# Mutating a minibinder against a Micrococcales N-acetyltransferase

Target, an N-acetyltransferase from Micrococcales: MDSGRATSLSEYTTERLLLRRFTADDAPFVLAVHQHPDLVRFVPSCAQRTLGEAQEWIASVIETQTPGRGWWCVVTADGVPIGAVVLKPIPPSAGHDQQDIEIGWRQHPSFTGHGYITEAAAAILTEAFGSGLTRVVAVTDPENVRSQRVCQRLGMTHLGSTHRYYDQQLELFVATAD

Starting binder, 65 residues: MNLDGFSEEDQGLFLFFYFLFKNFRAEKPGLSDEELLKEFFEKKGKYMEDDFAEKFKEKVKELLS

In silico complex, binder last:
């Protein structure tokens, strides 16, 4: 139960979804997402080829998560994982020192077309702003139209191209509490 | 296990749904394999495309035999 502060590692529910923390049993799902060509095309450094690599990713996610931050596994009412949402500090590029919080997501292409990621990400943003966060960014590859559409559906403001994060030139979207 | 009938990307998806099926099976020890597959598809089949679902069903039947 959320009493207006982040007192747990937080699970959330939406109309259709449970947003829960990852467990080791999610490794087959994590691998299915991170080996898929659609993800590897835009985030090649995140590619996974073995269950062991998926297990390592889950262990790292569990080790670094905190109340209100980290990764959530997005699960349908039927108990089927379909994607993930993350809320975490975004690495600044060299020569930059801003302390921004990013929202991001992963979705297996077999589960697209249902608005699941938009629904899940909206819930995470709502909880983040309710807990006192005032600004959240999202950055996307210029060619990643699907992710940019999610940003638009979330009502984020497109601020154009930036080199301020990840040492990369990315499209910047911003959500604010006001 | 041999997943040559599945593309490389569908092999990952197979392993994911097979894990779900094994958990489903463990929760229902009194059902036959045929009953298990029927119930599994009734509850989770909507998350699979038709071509994949058909190959999944056939492969699971092979693995259970």
């Amino acid at each position: 139960m959320d009493s207006g502060r982040a007192t747990s590692l937080s699970e959330y529910t939406t109309e259709r979804l449970l947003l829960r923390r990852f467990t080791a049993d999610d490794a087959p799902f994590v691998l299915a997402v991170h080996q898929h060509p659609d993800l590897v095309r835009f985030v090649p450094s995140c590619a996974q080829r073995t269950l062991g690599e998926a297990q390592e990713w889950i262990a790292s996610v569990i080790e670094t998560q905190t109340p209100g931050r980290g990764w959530w596994c997005v699960v349908t009412a039927d108990g089927v994982p379909i994607g993930a949402v993350v809320l975490k500090p975004i690495p600044p590029s060299a020569g930059h020192d801003q302390q921004d919080i990013e929202i991001g997501w992963r979705q297996h292409p077999s589960f697209t077309g249902h608005g699941y990621i938009t629904e899940a990400a909206a819930a995470i943003l709502t909880e983040a702003f309710g807990s006192g966060l005032t600004r959240v960014v999202a950055v996307t590859d210029p060619e990643n139209v699907r992710s940019q559409r999610v940003c638009q559906r979330l009502g984020m403001t497109h601020l154009g191209s930036t080199h301020r994060y990840y040492d990369q030139q990315l499209e910047l979207f911003v959500a604010t509490a006001d | 296990m041999n997943l040559d009938g599945f593309s490389e990307e569908d092999q990952g998806l197979f392993l994911f749904f097979y894990f779900l099926f094994k958990n489903f099976r463990a929760e229902k020890p009194g059902l036959s394999d045929e009953e298990l597959l029927k119930e599994f598809f009734e509850k989770k089949g909507k998350y699979m495309e038709d071509d994949f679902a058909e190959k999944f069903k056939e492969k699971v039947k092979e693995l259970l035999s």

The site on the target combined helical residues, including Asp25, Pro28, Phe29, Ala32, Gln35, Pro37 and Phe111, with loop residues such as Asp78, Val80, Pro81 and His108. The binder met it with two helices, which are called helix 1 and helix 2 here. Each round mutated the best design so far and was judged against it. All structures and binding outcomes were predicted by computer, and none was measured.

## Round 1: E9Q + L20I

For E9Q + L20I, the predicted binding verdict was strongly unfavorable. In helix 1, Glu9 had packed against the target's His36 and Pro37, and Leu20 against its Val80. The pair removed a charge and added a branch near the backbone, but the variant could not be placed reliably, and neither mutation could be blamed alone. The starting design was retained.

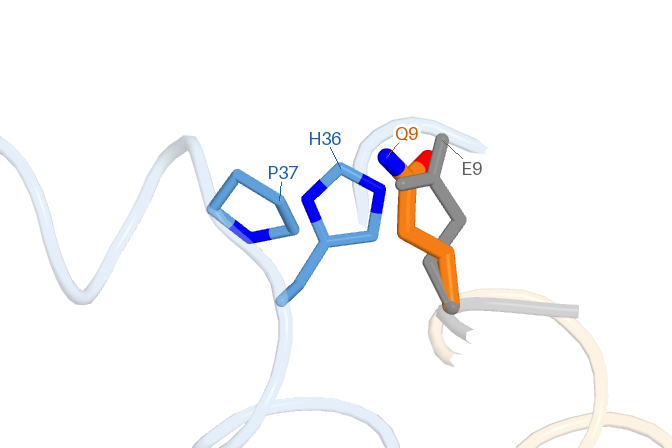
E9Q beside the target's His36 and Pro37, with the old side chain gray, the new one orange and target residues blue. Only one of the repeated predictions is pictured each time, with dashes for its possible hydrogen bonds; the text follows the consensus of the predictions, so the two can differ.

## Round 2: F19Q + K46E

The F19Q + K46E variant's predicted affinity increased. In helix 1, Phe19 had rested on the target's Asp25 and Pro28; glutamine kept the Pro28 contact and hydrogen-bonded to the Asp25 backbone. In helix 2, Lys46 gave up a salt bridge to the target's Asp78, and Glu46 only grazed its His114.

Elsewhere, the binder's Leu15 gained packing on Leu51 and its Tyr47 a backbone hydrogen bond to Ser110, while its Phe16 and Leu20 left Val80 and its Phe17 left Phe111. An amide may suit the polar surroundings of Asp25 better than a ring, but the mutations were not tested separately. Both were carried forward.

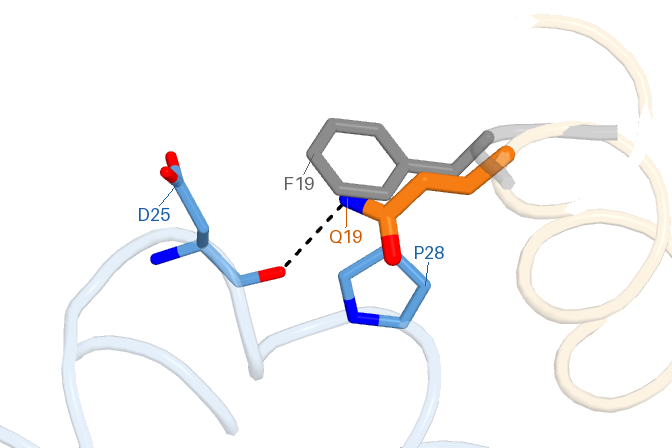
F19Q beside the target's Asp25 and Pro28.

## Round 3: K44E

With K44E, modelled binding was far weaker than that of the best design so far. Lys44, in helix 2, had formed a salt bridge with the target's Asp78 and packed on its Val80. The variant had no dependable pose, possibly because glutamate and Asp78 repelled each other. Lysine stayed.

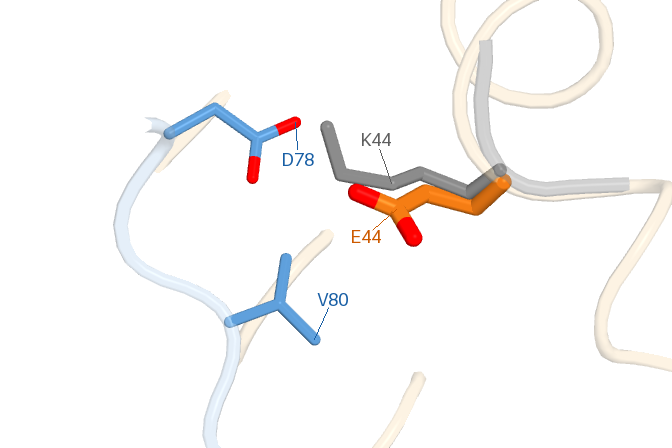
K44E, laid onto the earlier design's pose, with the target's Asp78 and Val80.

## Round 4: E9I

The computed verdict on E9I was strongly unfavorable. Isoleucine packed on the target's Pro37 as glutamate had, but farther along helix 1, Gln19 lost its hold on the target's Asp25 and Pro28. Replacing a charged residue with a hydrophobic one may have shifted the helix. The mutation was dropped.

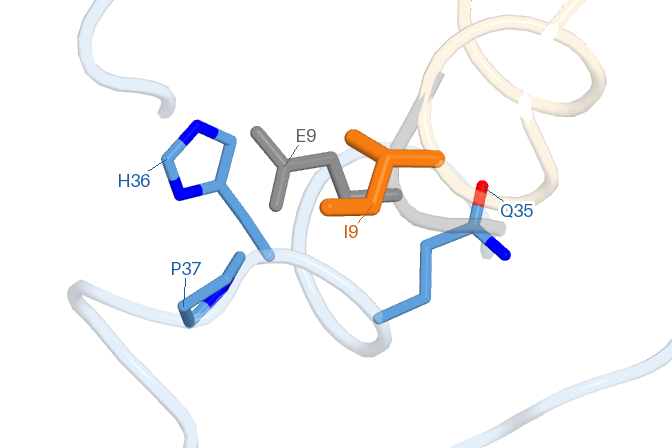
E9I beside the target's Gln35, His36 and Pro37.

## Round 5: Y47F

The Y47F variant's predicted affinity was roughly maintained. In helix 2, phenylalanine preserved tyrosine's backbone hydrogen bond to the target's Ser110 and its packing on Phe111. The His114 contact disappeared, while the binder's Leu20 returned to Val80. The hydroxyl seemed dispensable, but without a clear gain, tyrosine remained.

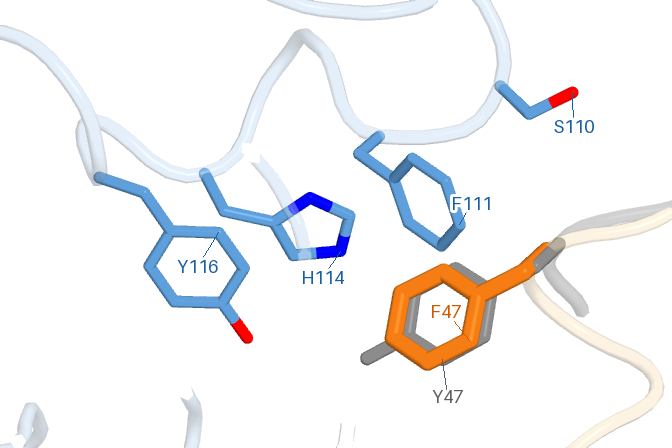
Y47F among the target's Ser110, Phe111, His114 and Tyr116.

## Round 6: L15I

L15I gave much weaker predicted binding than the best design so far. Leu15, in helix 1, had reached the target's Leu51; isoleucine touched its Pro28 instead, and the binder's Leu20 met Val80. Isoleucine branches closer to the backbone, which probably made Leu51 harder to reach. Leucine was kept.

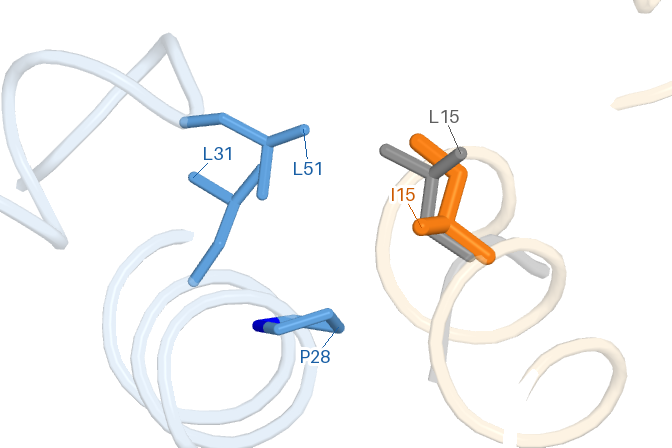
L15I near the target's Pro28, Leu31 and Leu51.

## Round 7: S7P

For S7P, the predicted verdict was favorable. Neither serine nor proline made a lasting target contact from this loop position, so the contacts did not explain the gain. Proline restricts the backbone and may have steadied the start of helix 1. S7P was carried forward.

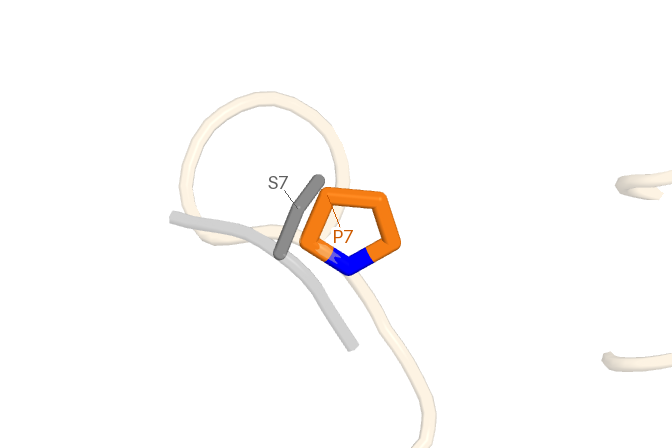
S7P, with no target residue close enough to be drawn.

## Round 8: L13P

The L13P variant's predicted affinity fell sharply. Leu13 had packed against the target's Ala32 and His108, whereas the variant could not be positioned with confidence. Proline lacks the amide hydrogen needed within a helix, so it probably distorted helix 1 while also removing leucine's packing. It was discarded.

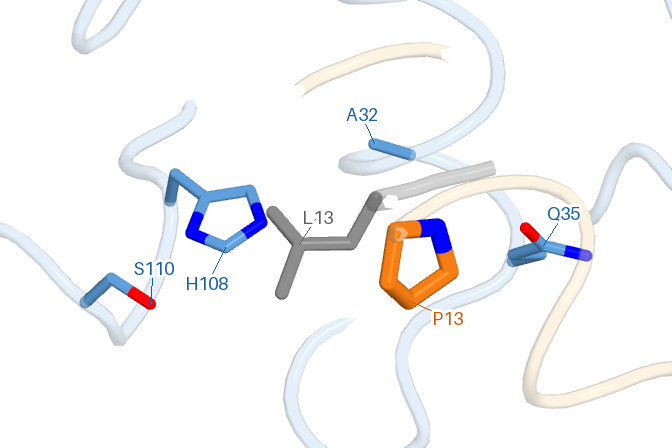
L13P near the target's Ala32, Gln35, His108 and Ser110.

## Round 9: K44L

With K44L, computed binding was stronger than that of the best design so far. By this stage Lys44 packed on the target's Val80 without the salt bridge, and leucine only brushed Val80. The contacts therefore offered no clear explanation. Together with round 3, the result suggested that this position needed no positive charge but tolerated a negative one poorly. K44L was carried forward.

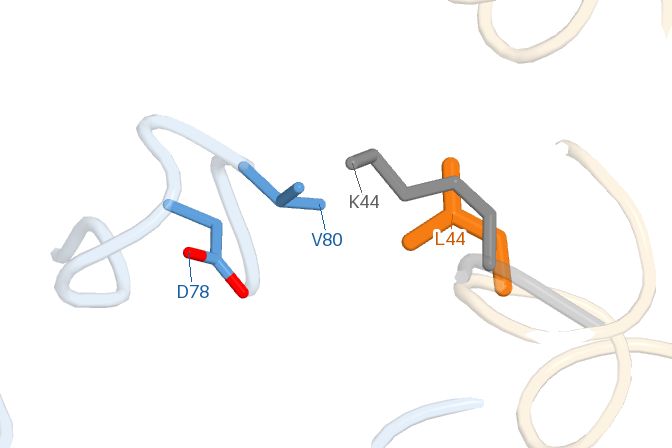
K44L beside the target's Asp78 and Val80.

## Round 10: L13E

The predicted verdict on L13E was strongly unfavorable. Glutamate exchanged leucine's packing on the target's Ala32 and His108 for a hydrogen bond to His108. The binder's Phe16 picked up those two residues and its Leu20 reached Val80, but its Glu9, Phe17 and Tyr47 lost contact with Pro37, Phe111 and His114, respectively. The hydrogen bond probably did not repay the cost of putting a charge in a packed position. Leucine stayed.

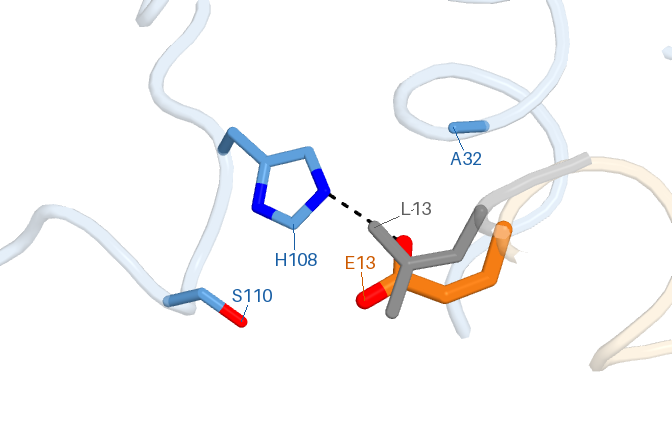
L13E near the target's Ala32, His108 and Ser110.

## Round 11: E9L

The E9L variant's modelled affinity decreased greatly. Leucine still packed on the target's Pro37, and the binder's Leu44 settled against Val80, so no lost contact accounted for the drop. Since leucine suits helices yet fared as poorly as isoleucine, glutamate's charge or polarity was probably what mattered. Glu9 was retained.

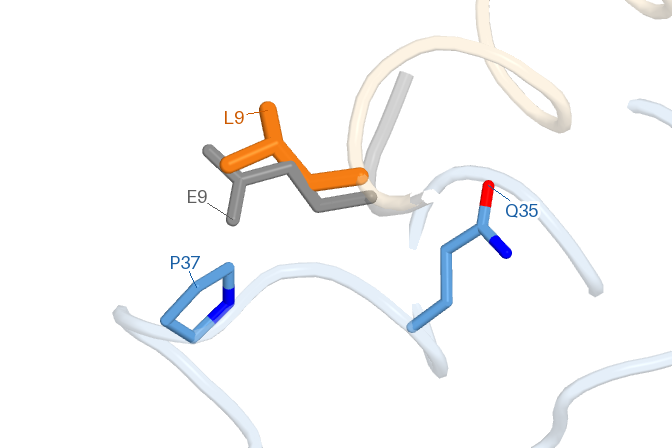
E9L beside the target's Gln35 and Pro37.

## Round 12: Q11H

Q11H left predicted binding about level with the best design so far. Both side chains only skimmed the target's Gln35 from helix 1, consistent with a peripheral position that accepted either polar residue. The mutation was not adopted.

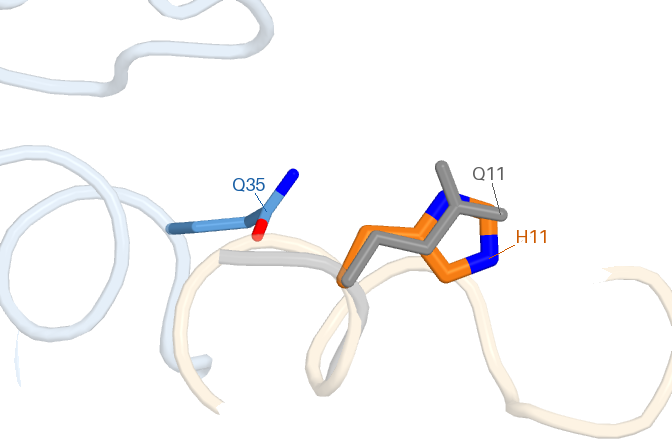
Q11H beside the target's Gln35.

## Round 13: G12N

For G12N, the computed verdict was strongly unfavorable. Gly12, in helix 1, had made a backbone hydrogen bond to the target's Gln35. Asparagine both hydrogen-bonded to Gln35 and packed on it, and the binder's Leu44 met Val80. However, its Leu13 lost Ala32, its Leu15 lost Leu51 and its Gln19 lost the bond to Asp25. The added side chain probably wedged the helix away from the target. Glycine was kept.

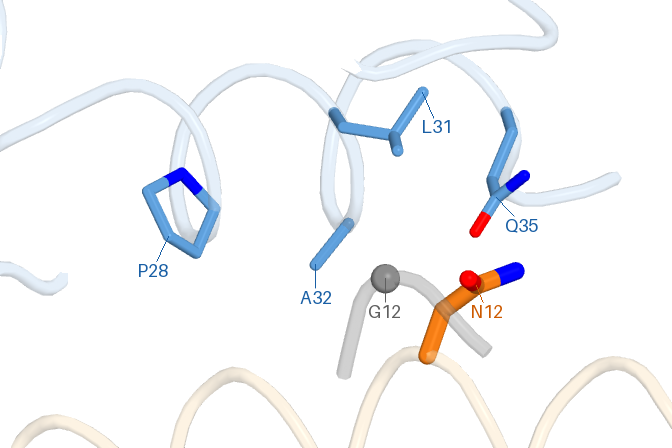
G12N among the target's Pro28, Leu31, Ala32 and Gln35.

## Round 14: F17I

The F17I variant's predicted affinity dropped steeply. Phe17, in helix 1, had regained its packing on the target's Phe111, but isoleucine found no stable partner. The binder's Tyr47 traded Ser110, His114 and Tyr116 for Thr76 and Asp78, and its Glu46 approached the like-charged Asp78. The ring may thus have helped position helix 2 as well. Phenylalanine remained.

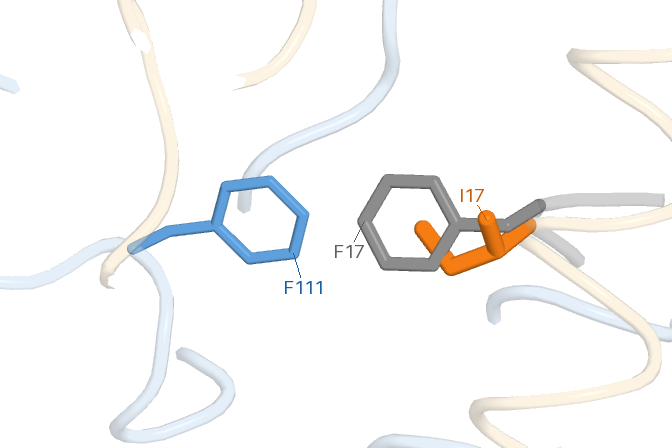
F17I beside the target's Phe111.

## Round 15: Y47L

With Y47L, predicted binding was far weaker than that of the best design so far. Leucine kept the packing on the target's Phe111 but lost tyrosine's His114 contact, its hydrogen bond to Tyr116 and the backbone bond to Ser110. Because phenylalanine had been tolerated, the aromatic ring seemed the important feature. Tyrosine was retained.

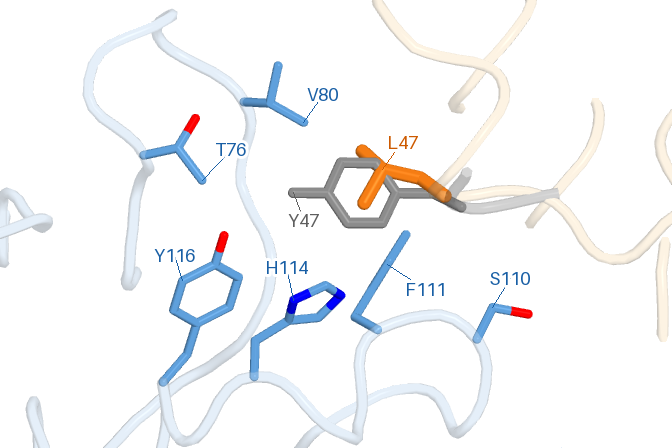
Y47L among the target's Thr76, Val80, Ser110, Phe111, His114 and Tyr116.

## The final design

The best design overall carried S7P + F19Q + K44L + K46E. It was predicted to bind far better than the start, through a confidently modelled interface.

Final binder: MNLDGFPEEDQGLFLFFYQLFKNFRAEKPGLSDEELLKEFFEKLGEYMEDDFAEKFKEKVKELLS

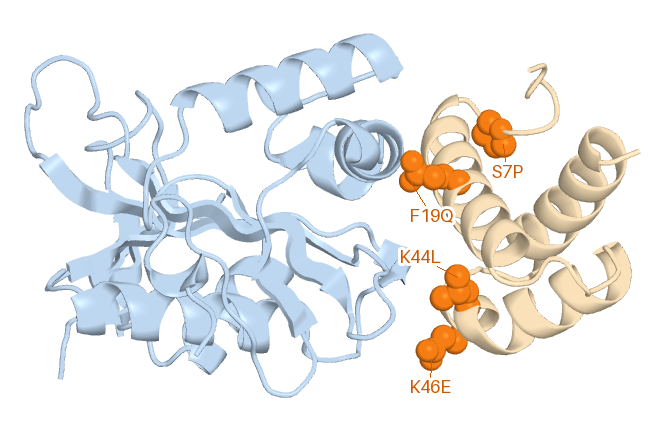
The final complex, with the target pale blue, the binder pale orange and side chains that differ from the start as orange spheres.

## What this target wants from a binder

The predictions favored a closely seated helix 1, with glycine at position 12 against the target's Gln35, leucine at 13 on Ala32 and His108, and leucine at 15 reaching Leu51. The binder's Phe16, never mutated, packed on Pro28, Phe29, Pro81 and Phe111. Aromatic rings at binder positions 17 and 47 were preferred against the target's Phe111, with tyrosine or phenylalanine serving at 47.

Around this core, the predictions favored glutamate at binder position 9, proline at loop position 7, leucine at 44, and Gln19 together with Glu46. They disfavored aliphatic replacements at 9, 17 and 47, added bulk at 12, proline or glutamate at 13, isoleucine at 15, and a negative charge at 44 near the target's Asp78.